# Side chains at the interface of a minibinder and TIM50

Our target was the mitochondrial import inner membrane translocase subunit TIM50 of Trichomonas vaginalis: MAFGSLLEPNFNLIDIHAIDTDRIAHSLPTTPHRIFVTDTRKALVLDLDETLVHTSTFPPHSDVEALKFDDTNEYVFLRPNVKKFLERVSELFEVFIFTAGTQIYAERILDSFCPQIDQMHRFYRDSCKFSGNKCKKDLNKFGRPLTKVVMVDDNYQMRSYYPQNTIYIDRWSGTPLDDVLMSKILPILEKCADAEDVRPIVKEYGERTIERRASSFF

We began with this 66-residue minibinder: EFKRFLLLFLGRREIDAQTIYEAVEHYIQQGGTVTEEDIEYIREEYPDITEEEIAYLRQIVEELSR

Predicted complex (target, then binder):
Amino acid sequence: MAFGSLLEPNFNLIDIHAIDTDRIAHSLPTTPHRIFVTDTRKALVLDLDETLVHTSTFPPHSDVEALKFDDTNEYVFLRPNVKKFLERVSELFEVFIFTAGTQIYAERILDSFCPQIDQMHRFYRDSCKFSGNKCKKDLNKFGRPLTKVVMVDDNYQMRSYYPQNTIYIDRWSGTPLDDVLMSKILPILEKCADAEDVRPIVKEYGERTIERRASSFF
Amino acid sequence: EFKRFLLLFLGRREIDAQTIYEAVEHYIQQGGTVTEEDIEYIREEYPDITEEEIAYLRQIVEELSR
């Protein structure tokens, strides 16, 4: 039988130095996760929808790369420079995807444009902790102290759970002129990669973002 | 094949009556057929959907399937 897929992560025995951050997730039937940490780099946790991609029933602008899924008759737009961004941050961080989307929805998208982020680095809706209809992405499950975890998410509610670990990104819905990943997010992440503690850096940029939005001249 | 469509289409959306209505409308508009078995699947899979909302869903299916 598919014994490995059922018991994967739960029976990857804990290394002496492993942090058991995925034990709750591994009790879920379909989500394989690492049960020990071997990578010394900080964790970067990336949202999917409206952060890296945007799914629409309408076709993209001509300058926007998109995947087409005929079974749902939908397009998945790829945020400009997303592949270059992922390549660069993968040099600096252990990169994870954490989406409130289901595995069946997100898996085929990720397999298409970033297959190098393998199944062990992907968290889906079944990994979210729900309180009512509010989804929380638990940052304690990545085998690092919070000084070494940073998340990028377009949902302001995610910031409220971890305000010193979450970089708010402008929501993207398909504009071809978006440069946010490379011009705004990557520089912040490069500072985080070099720091002993990401939280002061993330907090400072969070405060600047609030001030900028309040004083907008554009 | 409605069940697979539904799981994929709702996979990025909050699940409530409105998003289920949108999924059904989209499926029928691209030529799909929604049966009473499919509606019963929705009732069973999404128990927070009320009987009144299921009744409206049947109305949507009936109107779009003419």
């Amino acid at each position: 039988m598919a014994f490995g897929s059922l018991l994967e992560p739960n029976f990857n025995l804990i290394d002496i130095h492993a942090i058991d951050t995925d034990r709750i997730a591994h009790s879920l039937p379909t989500t394989p996760h690492r049960i020990f940490v071997t990578d010394t780099r900080k964790a970067l946790v990336l949202d999917l929808d409206e952060t890296l991609v945007h799914t629409s029933t309408f076709p993209p602008h001509s300058d926007v790369e998109a995947l087409k899924f005929d079974d749902t008759n939908e397009y998945v737009f790829l945020r400009p420079n997303v592949k270059k961004f992922l390549e660069r941050v993968s040099e600096l961080f252990e990169v994870f995807i954490f989406t409130a989307g289901t595995q069946i929805y997100a898996e085929r998208i990720l397999d298409s444009f970033c297959p190098q982020i393998d199944q062990m680095h992907r968290f889906y809706r079944d990994s979210c902790k729900f309180s009512g209809n509010k989804c929380k992405k638990d940052l304690n499950k990545f085998g690092r102290p919070l000084t070494k975890v940073v998340m990028v998410d377009d949902n302001y509610q995610m910031r409220s759970y971890y305000p010193q670990n979450t970089i708010y990104i402008d929501r993207w819905s398909g504009t071809p002129l978006d440069d946010v990943l490379m011009s705004k997010i990557l520089p912040i992440l490069e500072k985080c990669a070099d720091a002993e503690d990401v939280r002061p850096i993330v907090k400072e940029y969070g405060e600047r973002t609030i001030e900028r939005r309040a004083s907008s001249f554009f | 094949e409605f069940k697979r469509f539904l799981l994929l289409f709702l996979g990025r959306r909050e699940i409530d009556a409105q998003t289920i209505y949108e999924a059904v409308e989209h499926y029928i508009q691209q030529g799909g057929t929604v049966t009473e078995e499919d509606i019963e699947y929705i009732r069973e899979e999404y128990p927070d959907i009320t009987e009144e909302e299921i009744a409206y869903l049947r109305q949507i299916v009936e109107e779009l399937s003419r």

The target site combined strand residues such as Thr55 and Glu74, loop residues such as Asp71, Thr72 and Thr102, and helical residues including Ile104, Tyr105, Arg108 and Arg125. The binder met it with its first helix, the following loop and part of its second helix. Every structure and binding outcome here was computed, not measured.

Each design was made from, and compared with, the best one so far, which I'll call the working design.

## The loop and the second helix

We first put lysine in place of the binder's Arg13, and the variant was predicted to gain affinity. Arg13 had formed a salt bridge with the target's Glu74, while its backbone hydrogen-bonded to the target's Arg125. Lysine kept only the backbone bond, and the neighbouring binder residue, Arg12, lost a hydrogen bond to the backbone of the target's Thr55. These losses don't explain the gain, but they suggest that this salt bridge was dispensable. Lys13 was carried forward.

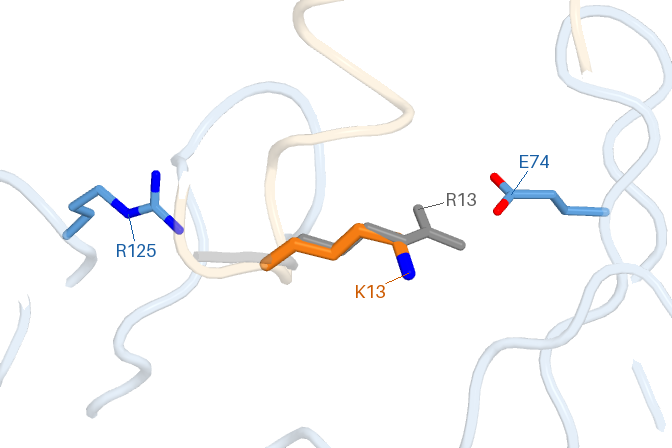
Lysine in place of Arg13 near the target's Glu74 and Arg125, with the old side chain gray, the new one orange and target residues blue. Only one of the repeated predictions is pictured each time, with dashes for its possible hydrogen bonds; the text goes by what most predictions agree on, which may be fewer bonds.

Next came asparagine in place of both Gln29 and Gln30 in the binder's second helix. All told, this variant was expected to bind more strongly. Position 29 had no steady target contact before or after. Gln30 had hydrogen-bonded to the backbone of the target's Asp71, whereas Asn30 lay against the target's Asn73 and hydrogen-bonded to it. The shorter amide may have suited that neighbour, though the replacements weren't tested separately. Both joined the working design.

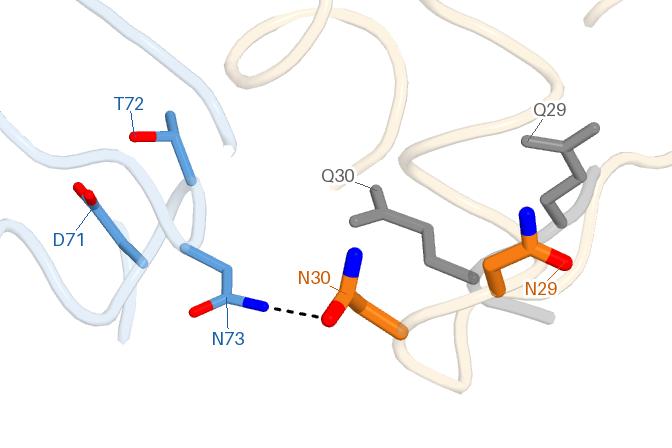
Asparagine in place of Gln29 and Gln30, with the target's Asp71, Thr72 and Asn73.

## The first helix and its surroundings

With leucine in place of the binder's Phe5, predicted binding went down sharply. The phenylalanine had rested on the target's Thr72, and with leucine the binder could no longer be placed reliably. Both side chains are hydrophobic, so the broad, flat ring probably mattered.

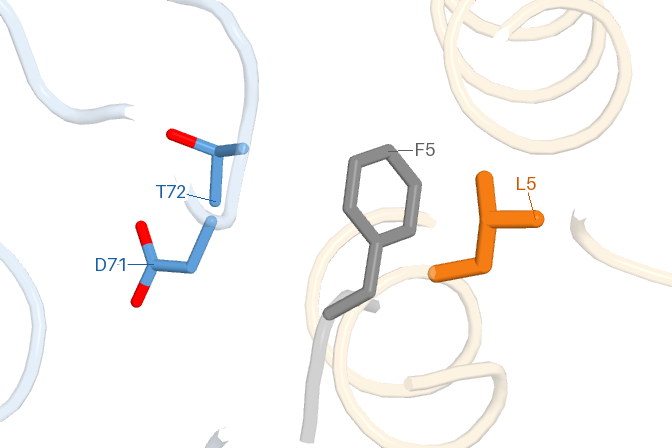
Leucine in place of Phe5, overlaid on the earlier pose, with the target's Asp71 and Thr72.

We then put asparagine in place of the binder's Arg4 and proline in place of its Glu14. According to the model, the pair greatly decreased binding, and no convincing complex emerged. Arg4 had made a salt bridge with the target's Asp71, despite lying near the target's like-charged Arg108. Glu14 had only grazed the target's Asn133. Losing the charge, stiffening the loop with proline, or both could have been responsible.

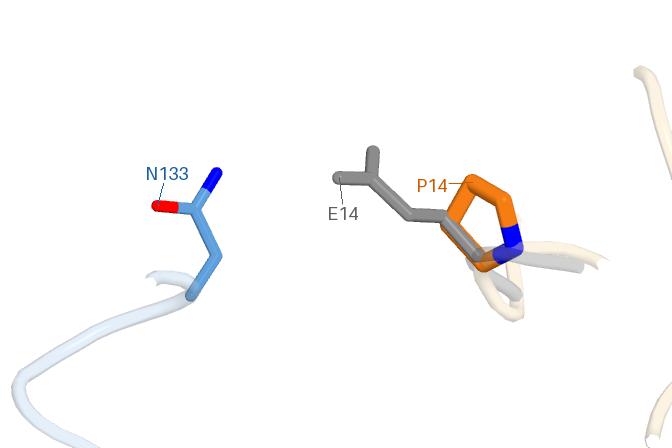
Proline in place of Glu14, overlaid on the earlier pose, with the target's Asn133.

The design with isoleucine in place of the binder's Arg4 and glutamine in place of its Asn30 was classed as strongly lowering predicted affinity. Ile4 had no charge to offer the target's Asp71 and, in a new pose, sat against the target's Thr21. Gln30 gave up the hydrogen bond to the target's Asn73, merely brushing it and the nearby Asp71 and Thr72. Either loss could have loosened the original arrangement.

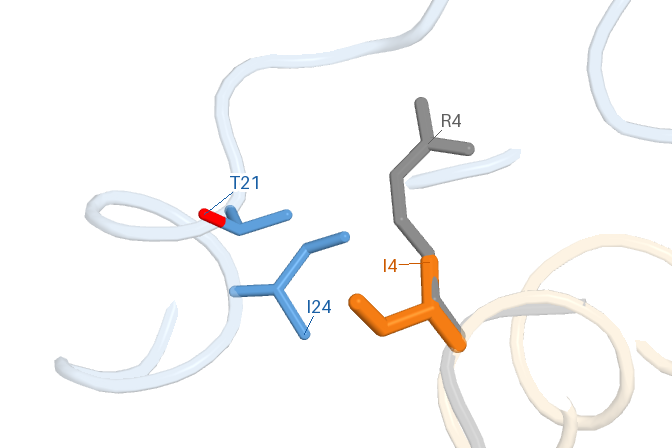
Isoleucine in place of Arg4, with the old binder overlaid on the new pose and the target's Thr21 and Ile24 drawn.

With aspartate in place of the binder's Glu1, the variant was predicted to lose affinity. Neither residue touched the target steadily, and the charge was unchanged, so the contacts offered no explanation.

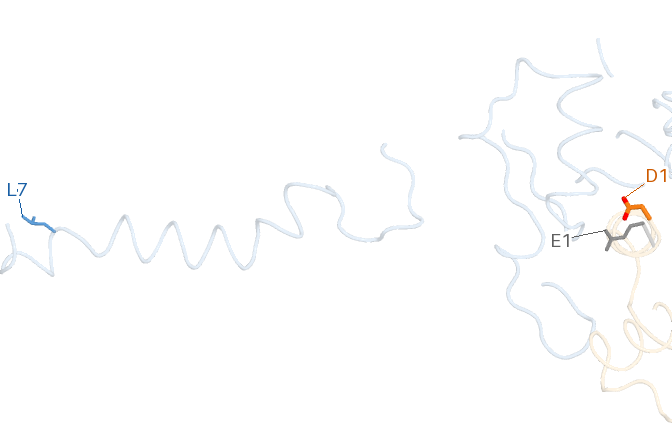
Aspartate in place of Glu1, with the target's Leu7.

Then came phenylalanine in place of the binder's Leu10. Overall, this variant was expected to bind far more weakly, and its position on the target was uncertain. Leu10 had made only glancing contact with the target's Arg125. Perhaps the bulkier ring disturbed the binder's own packing, but the interface alone couldn't tell us.

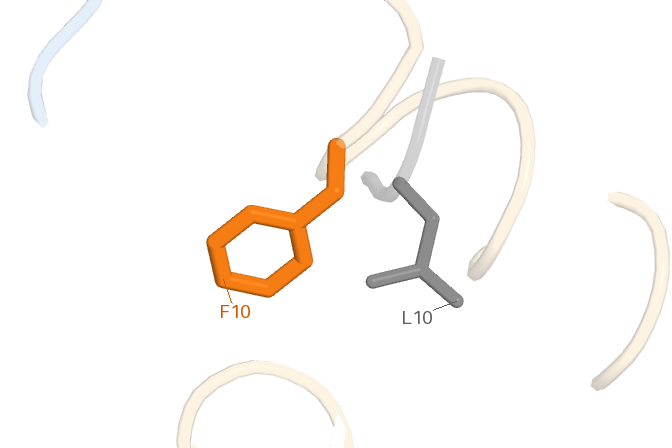
Phenylalanine in place of Leu10, with no target residue close enough to be drawn.

## Around the target's Asn73, Glu74 and Arg125

For glycine in place of the binder's Asn30, computed binding fell steeply. The hydrogen bond and packing with the target's Asn73 disappeared, and no steady contact replaced them. This single replacement supported a role for the asparagine side chain, although glycine also tends to destabilize helices.

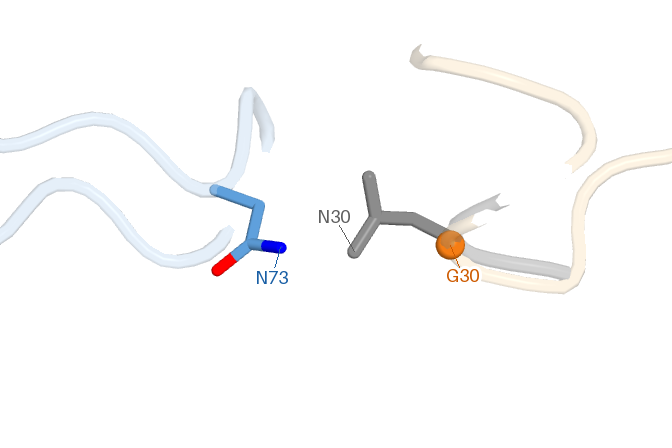
Glycine in place of Asn30, with the target's Asn73.

Next we put arginine in place of the binder's Glu1 and tryptophan in place of its Lys13. In the model, these greatly decreased binding and left no dependable pose. Glu1 had lacked a steady target partner, and Lys13 had bonded to the target's Arg125 through its backbone. A large ring might have crowded that loop, but the charge reversal at position 1 could also have contributed.

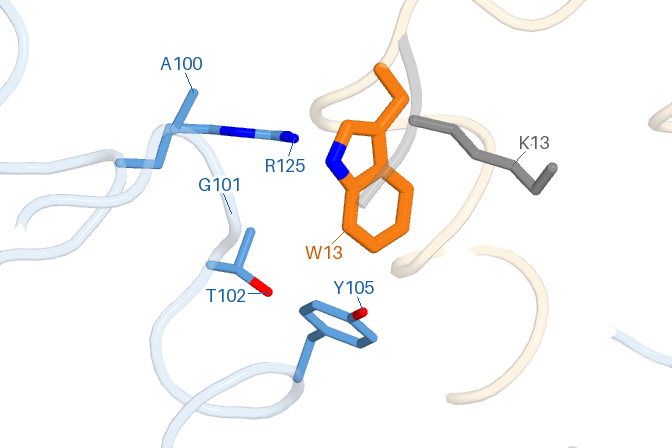
Tryptophan in place of Lys13, overlaid on the earlier pose, with target residues including Thr102, Tyr105 and Arg125.

Alanine in place of the binder's Glu14, together with histidine in place of its Asn30, was rated as severely lowering predicted affinity. The binder found no settled position. Glu14 had scarcely reached the target's Asn133, while Asn30 had hydrogen-bonded to the target's Asn73. A poor fit for the histidine ring was plausible, but we couldn't separate it from the effect of alanine.

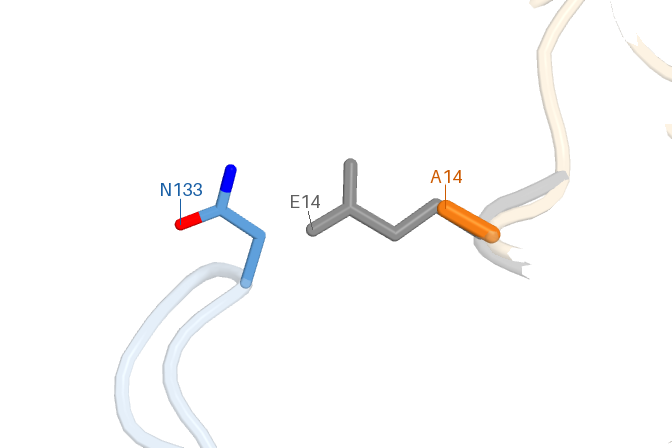
Alanine in place of Glu14, overlaid on the earlier pose, with the target's Asn133.

With asparagine in place of the binder's Arg12, the variant was predicted to lose a great deal of affinity. Arginine had lain against the target's Thr55 and Tyr105 and formed a salt bridge with its Glu74. Asparagine instead packed against and hydrogen-bonded to the target's Asp49 and Tyr105, while the binder's Lys13 took over the bridge to Glu74. Those new bonds apparently couldn't substitute for a long side chain that supplied packing and charge together.

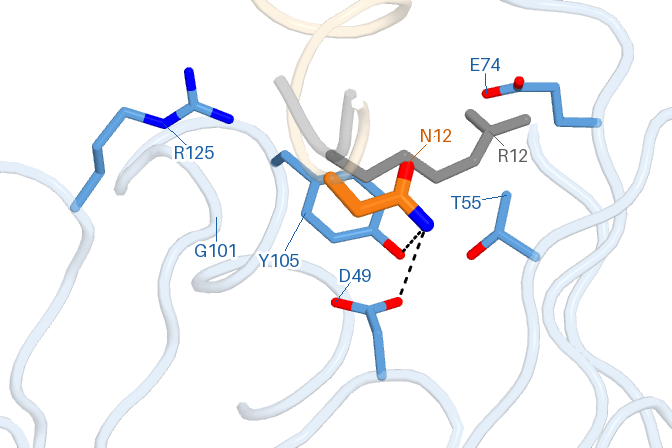
Asparagine in place of Arg12, with target residues including Asp49, Thr55, Glu74 and Tyr105.

## Along the first helix to the loop

We also tried leucine in place of the binder's Phe9. On the whole, it was expected to bind much more weakly, with no trustworthy pose. Phe9 had covered the target's Thr57 and Glu74. As at position 5, leucine probably couldn't supply the surface of an aromatic ring.

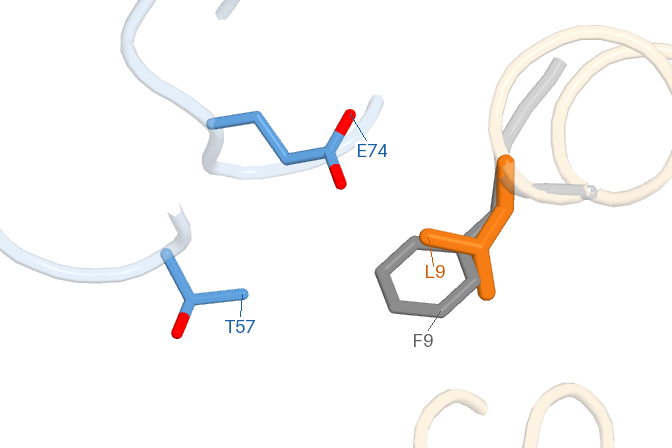
Leucine in place of Phe9, with the target's Thr57 and Glu74.

As for tyrosine in place of the binder's Arg4, predicted binding dropped heavily and the docking became unreliable. Tyrosine removed the like charge near the target's Arg108, but also the means to form a salt bridge with its Asp71. Since position 4 changed alone here, this was our clearest hint that the attraction outweighed the repulsion.

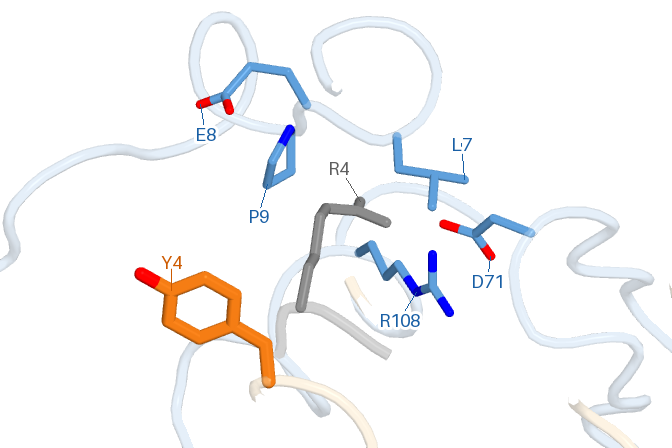
Tyrosine in place of Arg4, overlaid on the earlier pose, with target residues including Asp71 and Arg108.

Another design had glutamine in place of the binder's Arg4 and asparagine in place of its Arg12. The model indicated a large decrease in binding and gave no firm placement. Neutral amides had replaced the arginines that paired with the target's Asp71 and Glu74. Asn12 had already fared badly alone, so we learned little about glutamine itself.

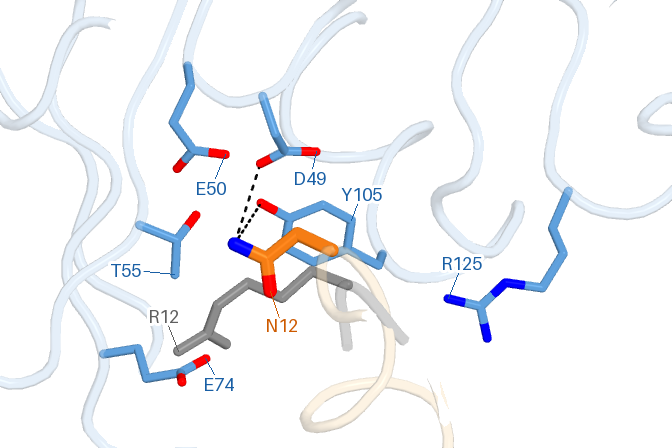
Asparagine in place of Arg12, with target residues including Thr55, Glu74 and Tyr105.

The design with arginine in place of the binder's Gly11 was marked as greatly lowering predicted affinity, and it lacked a credible pose. Glycine's backbone had hydrogen-bonded to the backbone of the target's Thr102 and to its Arg125. Such a close approach probably left little room for a side chain, particularly a positive one near Arg125. Glycine may also have helped the helix turn into the loop.

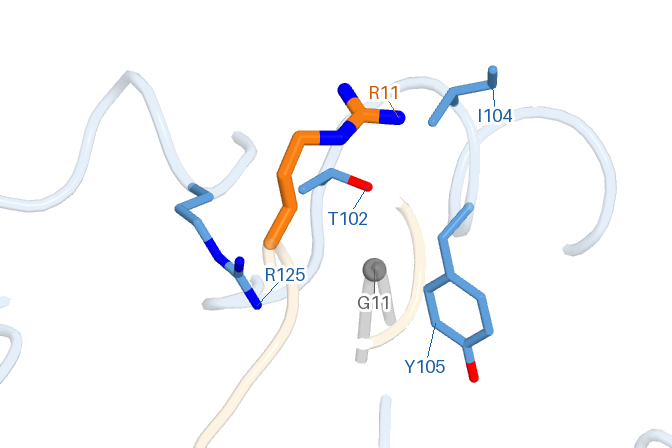
Arginine in place of Gly11, overlaid on the earlier pose, with the target's Thr102, Ile104, Tyr105 and Arg125.

## The whole interface

The best design overall carried Lys13, Asn29 and Asn30, and none of the later replacements was kept. It had a confidently modelled interface and was predicted to bind far better than the starting design.

Its sequence was: EFKRFLLLFLGRKEIDAQTIYEAVEHYINNGGTVTEEDIEYIREEYPDITEEEIAYLRQIVEELSR

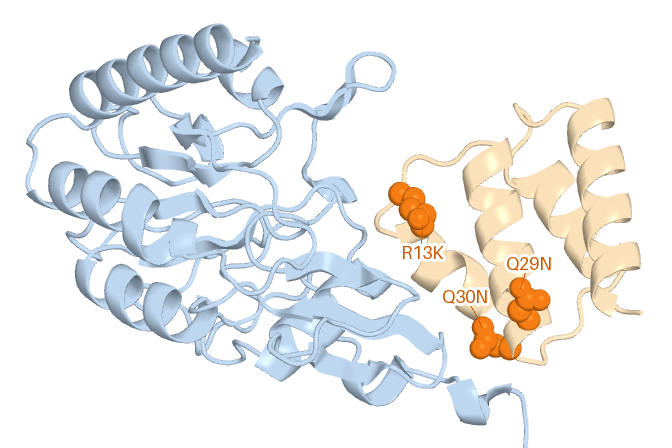
The final complex, with the target pale blue, the binder pale orange and the side chains that differ from the start as orange spheres.

So what did this target want? The predictions favored arginine at binder positions 4 and 12, facing the target's Asp71 and Glu74. They favored phenylalanine at positions 5 and 9, over the target's Thr72, Thr57 and Glu74, and glycine at position 11, close to its Thr102 and Arg125. Lysine was preferred at position 13, and asparagine at position 30, beside the target's Asn73.

The binder's Leu8 packed against the target's Thr72, Ile104 and Arg108, and its His26 touched the target's Thr57 and bonded to the backbone of Thr72 and Asn73, but neither was varied.

The predictions argued against neutralizing the interface arginines, trading the rings for leucine, adding bulk at positions 10 or 11, or stripping the side chain from position 30. They also warned against assuming that a residue with little target contact, such as the binder's Glu1 or Leu10, was free to change.